User: The target is the TVG1061681 protein from Thermoplasma volcanium.

Target sequence: MALHIPPPLRKMQKSSFMYKYERKVNGTVEEVYGKLFTELKKRGYVVLSYIDVAQILKNALKKDVDPYYILNVCKPSAADEILSVSRDYGLFLPCKIVLKGEGDKVTISMQYVSTQINDYMGQDGNVAVKYEKEIEEAIKDI

Starting binder: MREEAIAMTRRILRLAIRATTEEQKREVLKALEEAIEFVEKNMKDEAGRSFLQFFKDLYEYKKKLYFN

Modelled complex:
Amino acid sequence: MALHIPPPLRKMQKSSFMYKYERKVNGTVEEVYGKLFTELKKRGYVVLSYIDVAQILKNALKKDVDPYYILNVCKPSAADEILSVSRDYGLFLPCKIVLKGEGDKVTISMQYVSTQINDYMGQDGNVAVKYEKEIEEAIKDI
Amino acid sequence: MREEAIAMTRRILRLAIRATTEEQKREVLKALEEAIEFVEKNMKDEAGRSFLQFFKDLYEYKKKLYFN
């Protein structure tokens, strides 16, 4: 019975509600990947690696699912600055962007590292915010 | 033409995820060269410009990564 203050805590958790940025666009995951690669490059970001989840499931389980890519996105100067605050922030890096295909639409979802630092470590995640905004703008410009 | 460029993208991404040997890395770059040529020759619309920019950017990135 000691922890019964739901309404104020819900309002205080407004920032944790924003754990991702999401945008739905027309096209295939291949087209979106290409446009995003180019827009990220303009801002100094590279796709370090990616996982083709749909292909993995097809190969391993013989299961056909909608296209799904997990992208690991990095700007070296951003990673250096974030890691200089705490090397443990590497647990939330590189920034993940997920491409979820369905028909002729793709949902692009980007993790907010700042929210992960705040919610899981109880620390100020502000060091990541400007970099999250840069990636948000790349996604908006597709 | 758009569907062909999409298929080329899919193939290049699959090749790149598994490329470990010099031969495999050269195969990725060759596929990109062919994709660039295809788009330059066959796609004059906005989709073509988008694919072209992507293939050129990816080619430059992979070339530096593979053979700096």
């Amino acid at each position: 019975m000691a922890l019964h203050i739901p309404p104020p805590l819900r309002k205080m958790q407004k920032s944790s509600f924003m754990y991702k940025y999401e945008r739905k666009v027309n096209g295939t995951v291949e087209e979106v990947y290409g446009k995003l690669f180019t827009e990220l490059k303009k801002r100094g970001y590279v796709v370090l690696s990616y996982i083709d989840v749909a292909q993995i499931l097809k190969n391993a389980l013989k299961k056909d699912v909608d296209p799904y890519y997990i992208l690991n996105v990095c700007k070296p100067s951003a990673a250096d600055e974030i890691l200089s605050v705490s090397r443990d922030y590497g647990l939330f890096l590189p920034c993940k962007i997920v491409l979820k295909g369905e028909g002729d639409k793709v949902t692009i979802s980007m993790q907010y590292v700042s929210t992960q630092i705040n919610d899981y470590m109880g620390q100020d995640g502000n060091v990541a915010v400007k970099y999250e905004k840069e990636i948000e703008e790349a996604i908006k410009d597709i | 033409m758009r569907e062909e460029a999409i298929a080329m993208t899919r193939r290049i991404l699959r090749l790149a995820i598994r490329a470990t040997t010099e031969e495999q890395k050269r195969e990725v770059l060759k596929a990109l060269e062919e994709a660039i040529e295809f788009v330059e020759k066959n796609m004059k619309d906005e989709a073509g410009r988008s694919f072209l920019q992507f293939f050129k950017d990816l080619y430059e990135y992979k070339k530096k990564l593979y053979f700096n």

Expert: All structures and binding outcomes here come from computational prediction, not measurement.

User: Does Arg2Glu/Arg14Phe/Phe54Trp strengthen binding over the parent, our best design so far?

Expert: No, predicted binding is far weaker, with no reliable placement of the binder. In the parent's first helix, Arg2 forms a salt bridge with target Glu31 and Arg14 hydrogen-bonds to target Gln55. In its third helix, Phe54 rests against target Tyr33, Gly34 and Phe37. Charge repulsion, a lost hydrogen bond or the larger ring could each be responsible.

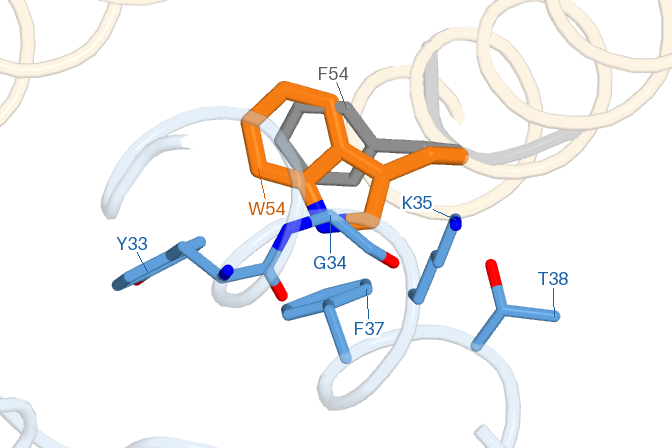
Phe54Trp overlaid on the parent's pose, with the old side chain gray, the new one orange and target residues, including Tyr33, Gly34 and Phe37, blue. In every panel, a dashed line is a polar contact in that particular model; the discussion ignores those that don't recur across predictions.

User: Is Ile6Ala/Phe51Tyr a favorable change?

Expert: No, it is predicted to be unfavorable. Binder Ile6 lies against target Glu30 and Glu31, while the shorter alanine reaches only Glu30. Binder Tyr51 keeps the phenylalanine's contact with Glu31. Binder Leu13 also loses target Tyr69, and binder Arg14 its bond to Gln55. Thinner packing may be the cause, though neither mutation is tested alone.

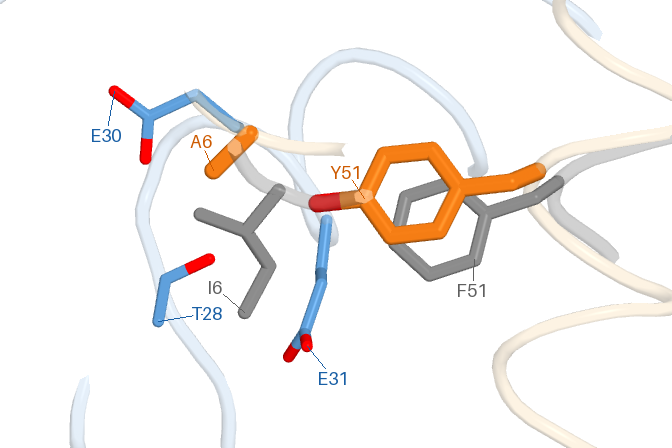
Ile6Ala/Phe51Tyr beside target Thr28, Glu30 and Glu31.

User: Does Arg2Met/Phe51Met/Asp57Ser bind more tightly than the parent?

Expert: No, modelled binding is much weaker and the complex is uncertain. Binder Asp57, in the third helix, touches target Phe37, hydrogen-bonds to Thr38 and pairs with Lys41. Uncharged serine cannot form that salt bridge, and the methionines remove the binder's charge and ring beside target Glu31. Their separate costs are unknown.

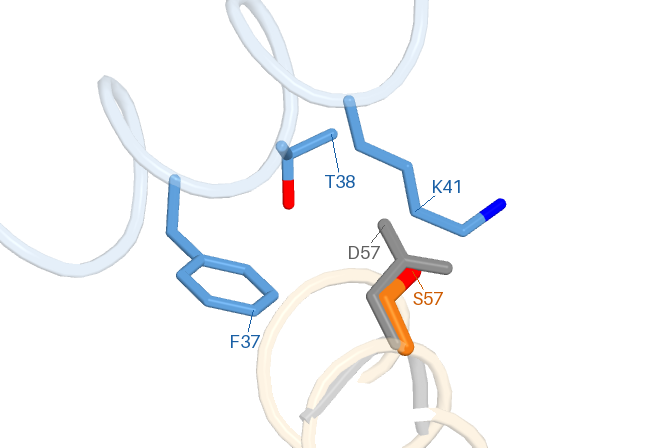
Asp57Ser overlaid on the parent's pose near target Phe37, Thr38 and Lys41.

User: Does Thr20Glu/Ala47Thr/Leu58Phe strengthen the binder's hold?

Expert: Yes, predicted binding strengthens, and this becomes the parent. Binder positions 20, in a loop, and 47, in the third helix, have no lasting target contact before or after. Binder Phe58 meets target Phe37 as leucine does, and binder Arg14 gains a salt bridge to target Asp52. Aromatic packing may help, but no single mutation can be credited.

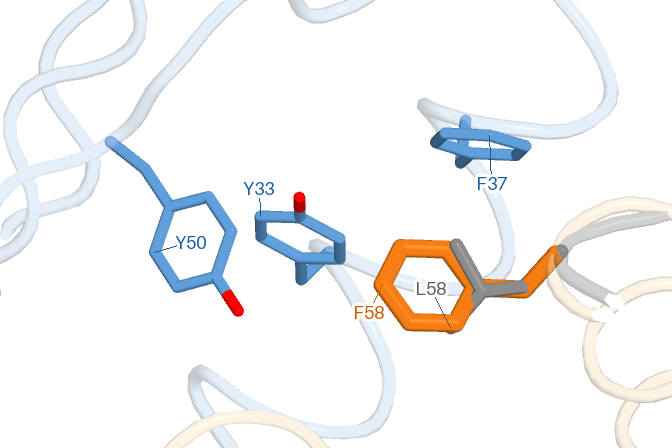
Leu58Phe with target Tyr33, Phe37 and Tyr50.

User: Does Phe51Pro/Phe54Asn/Phe58Met improve binding?

Expert: No, computed binding drops sharply, leaving no dependable pose. The binder's third helix loses the rings that cover target Glu31, Tyr33, Gly34 and Phe37. Proline tends to disrupt helices, and polar asparagine is a poor match for aromatic neighbors, so both shape and packing may suffer.

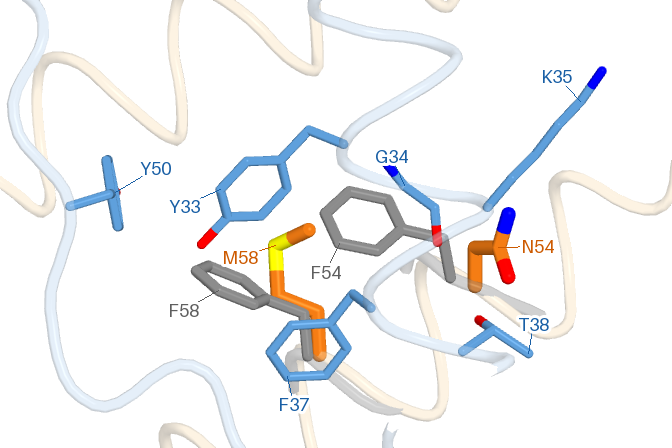
Phe54Asn/Phe58Met overlaid on the parent's pose near target Tyr33, Gly34 and Phe37.

User: Is Phe54Met favorable on its own?

Expert: No, it is predicted to be strongly unfavorable, and the binder finds no settled position. Target Gly34 has no side chain, which leaves room for the binder's ring beside Tyr33 and Phe37. Methionine is hydrophobic too, so the site probably depends on phenylalanine's particular size and flat shape.

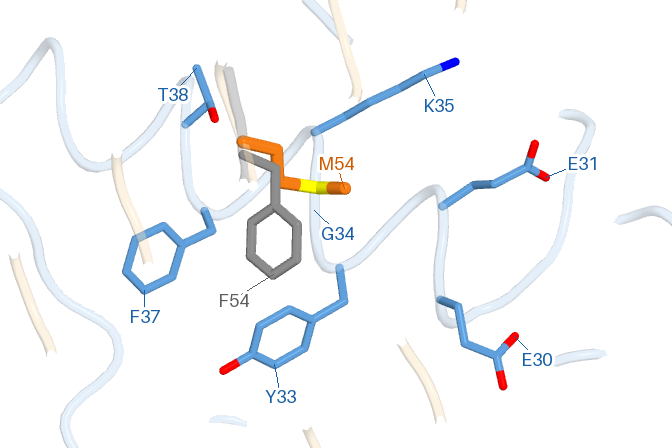
Phe54Met overlaid on the parent's pose near target Tyr33, Gly34 and Phe37.

User: Is Ile6Gln/Ile17Leu/Gln53Leu a tighter binder than the parent?

Expert: No, it is expected to bind far more weakly. Binder Gln6 still touches target Glu30 but trades packing against Glu31 for a hydrogen bond. Binder Leu17 stays on target Tyr50, while Leu53 only grazes Thr38, which glutamine rests against. Binder Leu13 loses its backbone hydrogen bond to target Tyr50 and its contact with Tyr69, and the salt bridge from binder Asp57 disappears. The new bond apparently cannot offset these scattered losses.

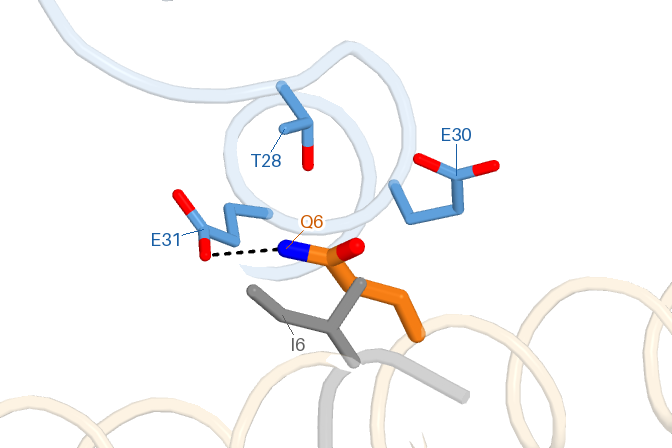
Ile6Gln beside target Thr28, Glu30 and Glu31.

User: Does Ile17Gln/Tyr66Trp give a stronger hold on the target?

Expert: Yes, modelled binding is stronger, and both mutations carry forward. In the first helix, binder Gln17 keeps isoleucine's packing against target Tyr50 and adds a hydrogen bond to its backbone. Binder Arg14 gains a backbone hydrogen bond with Tyr50, while Leu13 loses its own and its Tyr69 contact. Binder position 66 has no steady contact either way. An amide plausibly suits the backbone of this target strand, though Trp66 could contribute indirectly.

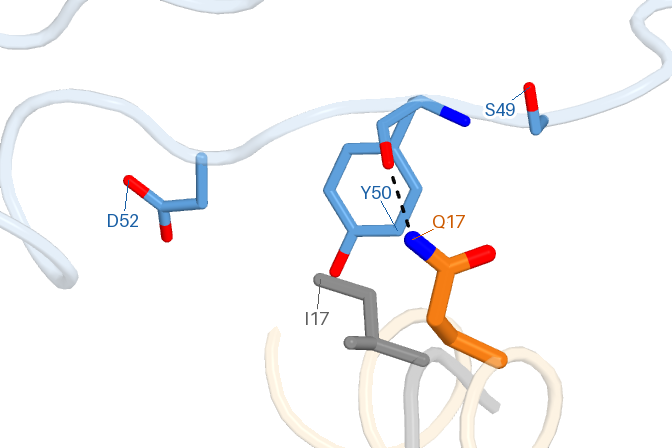
Ile17Gln with target Ser49, Tyr50 and Asp52.

User: Does Ile6His/Leu13Trp/Gln17Trp strengthen binding?

Expert: No, predicted binding is much weaker, without a credible docked arrangement. Binder Leu13 normally fits against target Tyr33 and Tyr50, with Gln17 also on Tyr50 and Ile6 on Glu30 and Glu31. Bulky rings along this helix face may crowd the target, and glutamine's amide is gone.

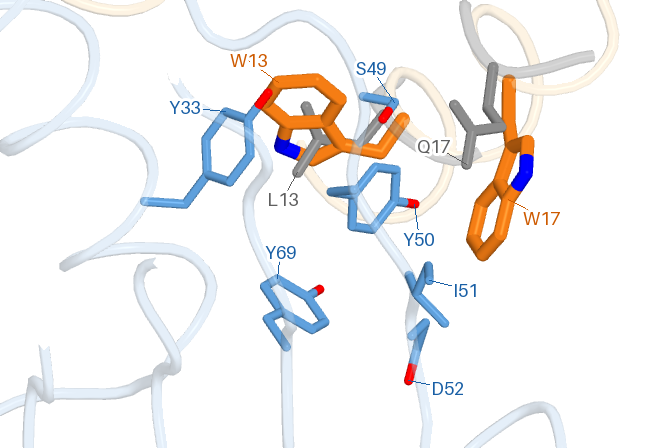
Leu13Trp/Gln17Trp overlaid on the parent's pose near target Tyr33, Tyr50 and Tyr69.

User: Would Arg10Tyr be favorable?

Expert: No, the prediction is very unfavorable, and the binder's placement becomes unreliable. Arg10, in the binder's first helix, both lies along target Glu30 and forms a salt bridge with it. Tyrosine has neither the positive charge nor the flexible reach, which likely explains the loss.

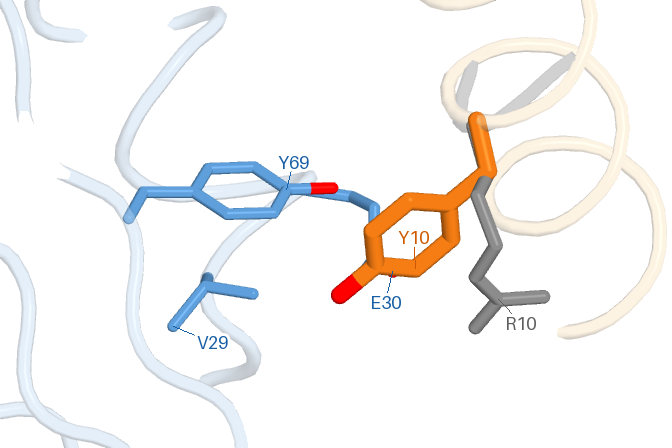
Arg10Tyr overlaid on the parent's pose near target Val29, Glu30 and Tyr69.

User: Does Arg14Glu/Phe54Tyr/Tyr61Arg bind more tightly than the parent?

Expert: No, computed binding is far weaker, with no convincing complex. Binder Arg14 bonds with target Tyr50 and Gln55, and glutamate puts a negative charge near target Asp52. Binder Tyr54 adds a hydroxyl at a sensitive site, and Arg61 replaces a ring lying on target Phe37 and Val46 with a charge. Any of these could hurt.

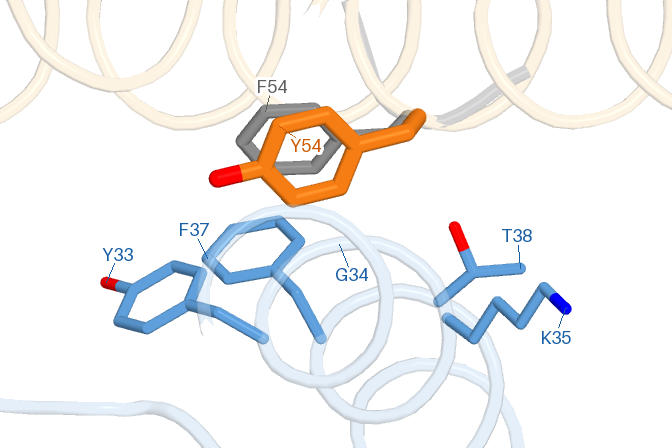
Phe54Tyr overlaid on the parent's pose near target Tyr33, Gly34 and Phe37.

User: Does Tyr61Leu tighten the binder's grip?

Expert: No, predicted binding stays roughly where it is, so tyrosine remains. Leucine at this spot in the binder's third helix keeps the contact with target Phe37 but no longer reaches Val46. Hydrophobic cover for Phe37 seems sufficient here.

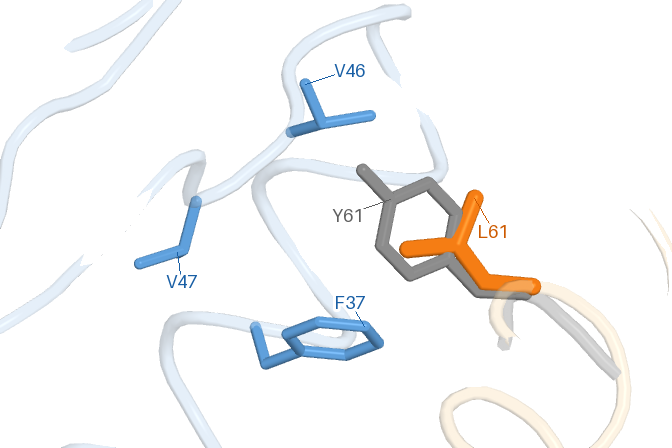
Tyr61Leu with target Phe37, Val46 and Val47.

User: Does Leu13Met/Ser50Gly strengthen binding?

Expert: No, modelled binding is about the same, and the parent stays. Binder Met13 keeps target Tyr33 and Tyr50 and also reaches Tyr69. Binder Gly50 gives up serine's faint contact with target Lys35, and binder Arg10 gains a salt bridge to target Asp52. Glycine's tendency to loosen helices might offset the gains, or they may simply matter little.

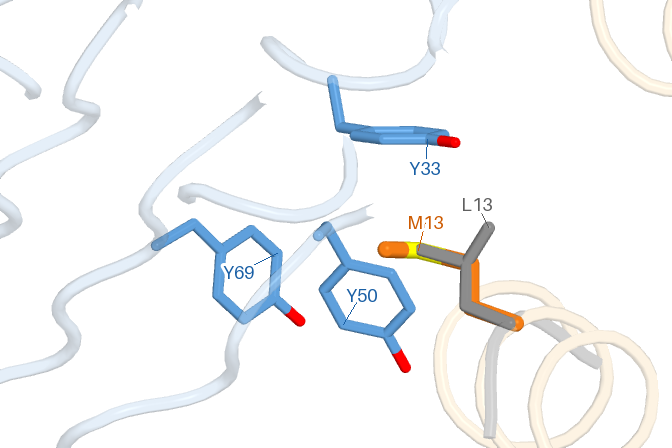
Leu13Met among target Tyr33, Tyr50 and Tyr69.

User: Is Glu37Ala in the binder a favorable change?

Expert: It is predicted to be neutral and is not kept. This position is in the binder's second helix, where neither side chain makes lasting contact with the target.

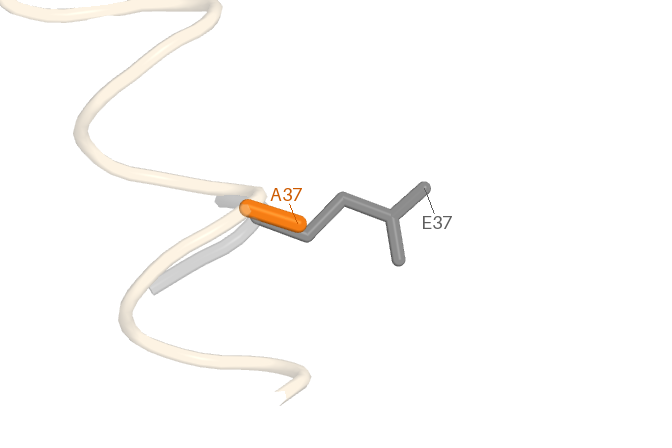
Glu37Ala, with no target residue close enough to draw.

User: Does the Thr9Ile variant bind more tightly than the parent?

Expert: No, it is expected to bind much more weakly, and no trustworthy pose emerges. Thr9, in the binder's first helix, sits against target Glu30. Isoleucine is larger and lacks the hydroxyl, so it may crowd that charged side chain, though the contacts alone do not explain so large a loss.

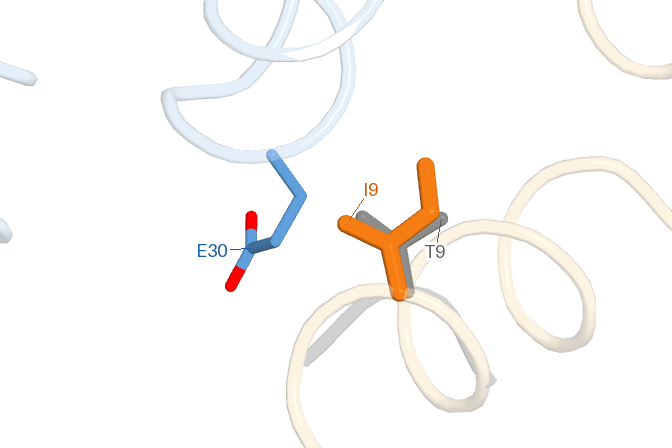
Thr9Ile overlaid on the parent's pose beside target Glu30.

User: Does Ala16Glu strengthen the hold on the target?

Expert: Yes, predicted binding strengthens, making this the parent. Position 16 is in the binder's first helix, but neither residue touches the target consistently, and binder Asp57 even loses its salt bridge to target Lys41. The contacts do not account for the gain.

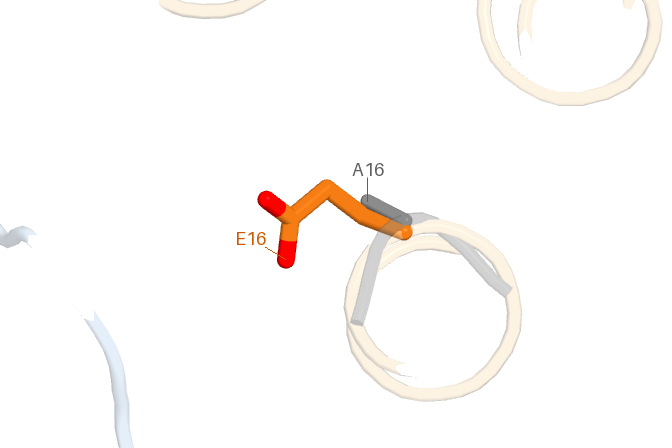
Ala16Glu, with no target residue near enough to show.

User: Does Gln53Leu/Asp57Glu improve binding?

Expert: No, computed binding is essentially unchanged, and the parent stays. Binder Leu53 rests on target Thr38 as glutamine does. Binder Glu57 also touches Thr38, but lacks aspartate's hydrogen bond to it and its contacts with Phe37 and Lys41. This part of the interface appears fairly tolerant.

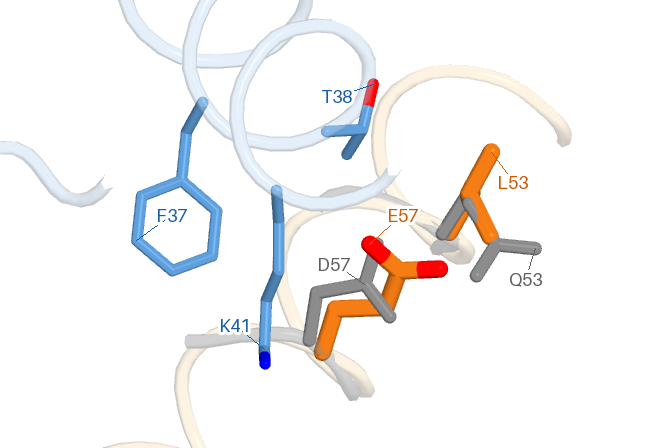
Gln53Leu/Asp57Glu with target Phe37, Thr38 and Lys41.

User: Which design is best overall?

Expert: The one carrying Ala16Glu/Ile17Gln/Thr20Glu/Ala47Thr/Leu58Phe/Tyr66Trp. It is predicted to bind far better than the starting design, with a confidently modelled interface.

Final binder: MREEAIAMTRRILRLEQRAETEEQKREVLKALEEAIEFVEKNMKDETGRSFLQFFKDFYEYKKKLWFN

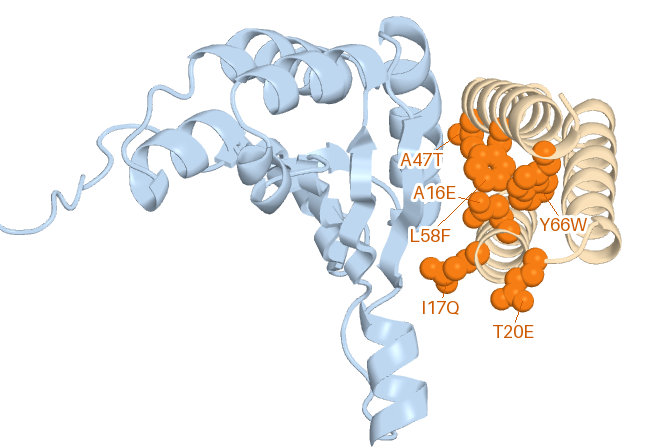
The final complex, with the target pale blue, the binder pale orange and side chains that differ from the start as orange spheres.

User: What does this target want from a binder?

Expert: The predictions favor a binder whose first and third helices carry the interface. On the first, they favor positively charged Arg10 and small, polar Thr9 against target Glu30, since the single replacement tried at each is very costly. A medium-sized hydrophobic residue at binder position 13, leucine or methionine, suits target Tyr33 and Tyr50, and Gln17 offers Tyr50 both packing and a hydrogen bond. Binder Arg2, Ile6 and Arg14 look worth keeping, although they only change alongside other mutations.

On the third helix, the predictions favor Phe54 over target Tyr33, Gly34 and Phe37, as every variant replacing it fares far worse. Binder Phe58 and a hydrophobic residue at 61 complete the cover of target Phe37, while Phe51 lies against target Glu31. Binder positions 53 and 57 allow some variation, and Glu16 helps without an evident contact.

The predictions argue against losing Phe54, Arg10 or Thr9. From combined mutations, they also caution against tryptophans facing target Tyr50, proline within the third helix and negative charges facing the target's acidic residues.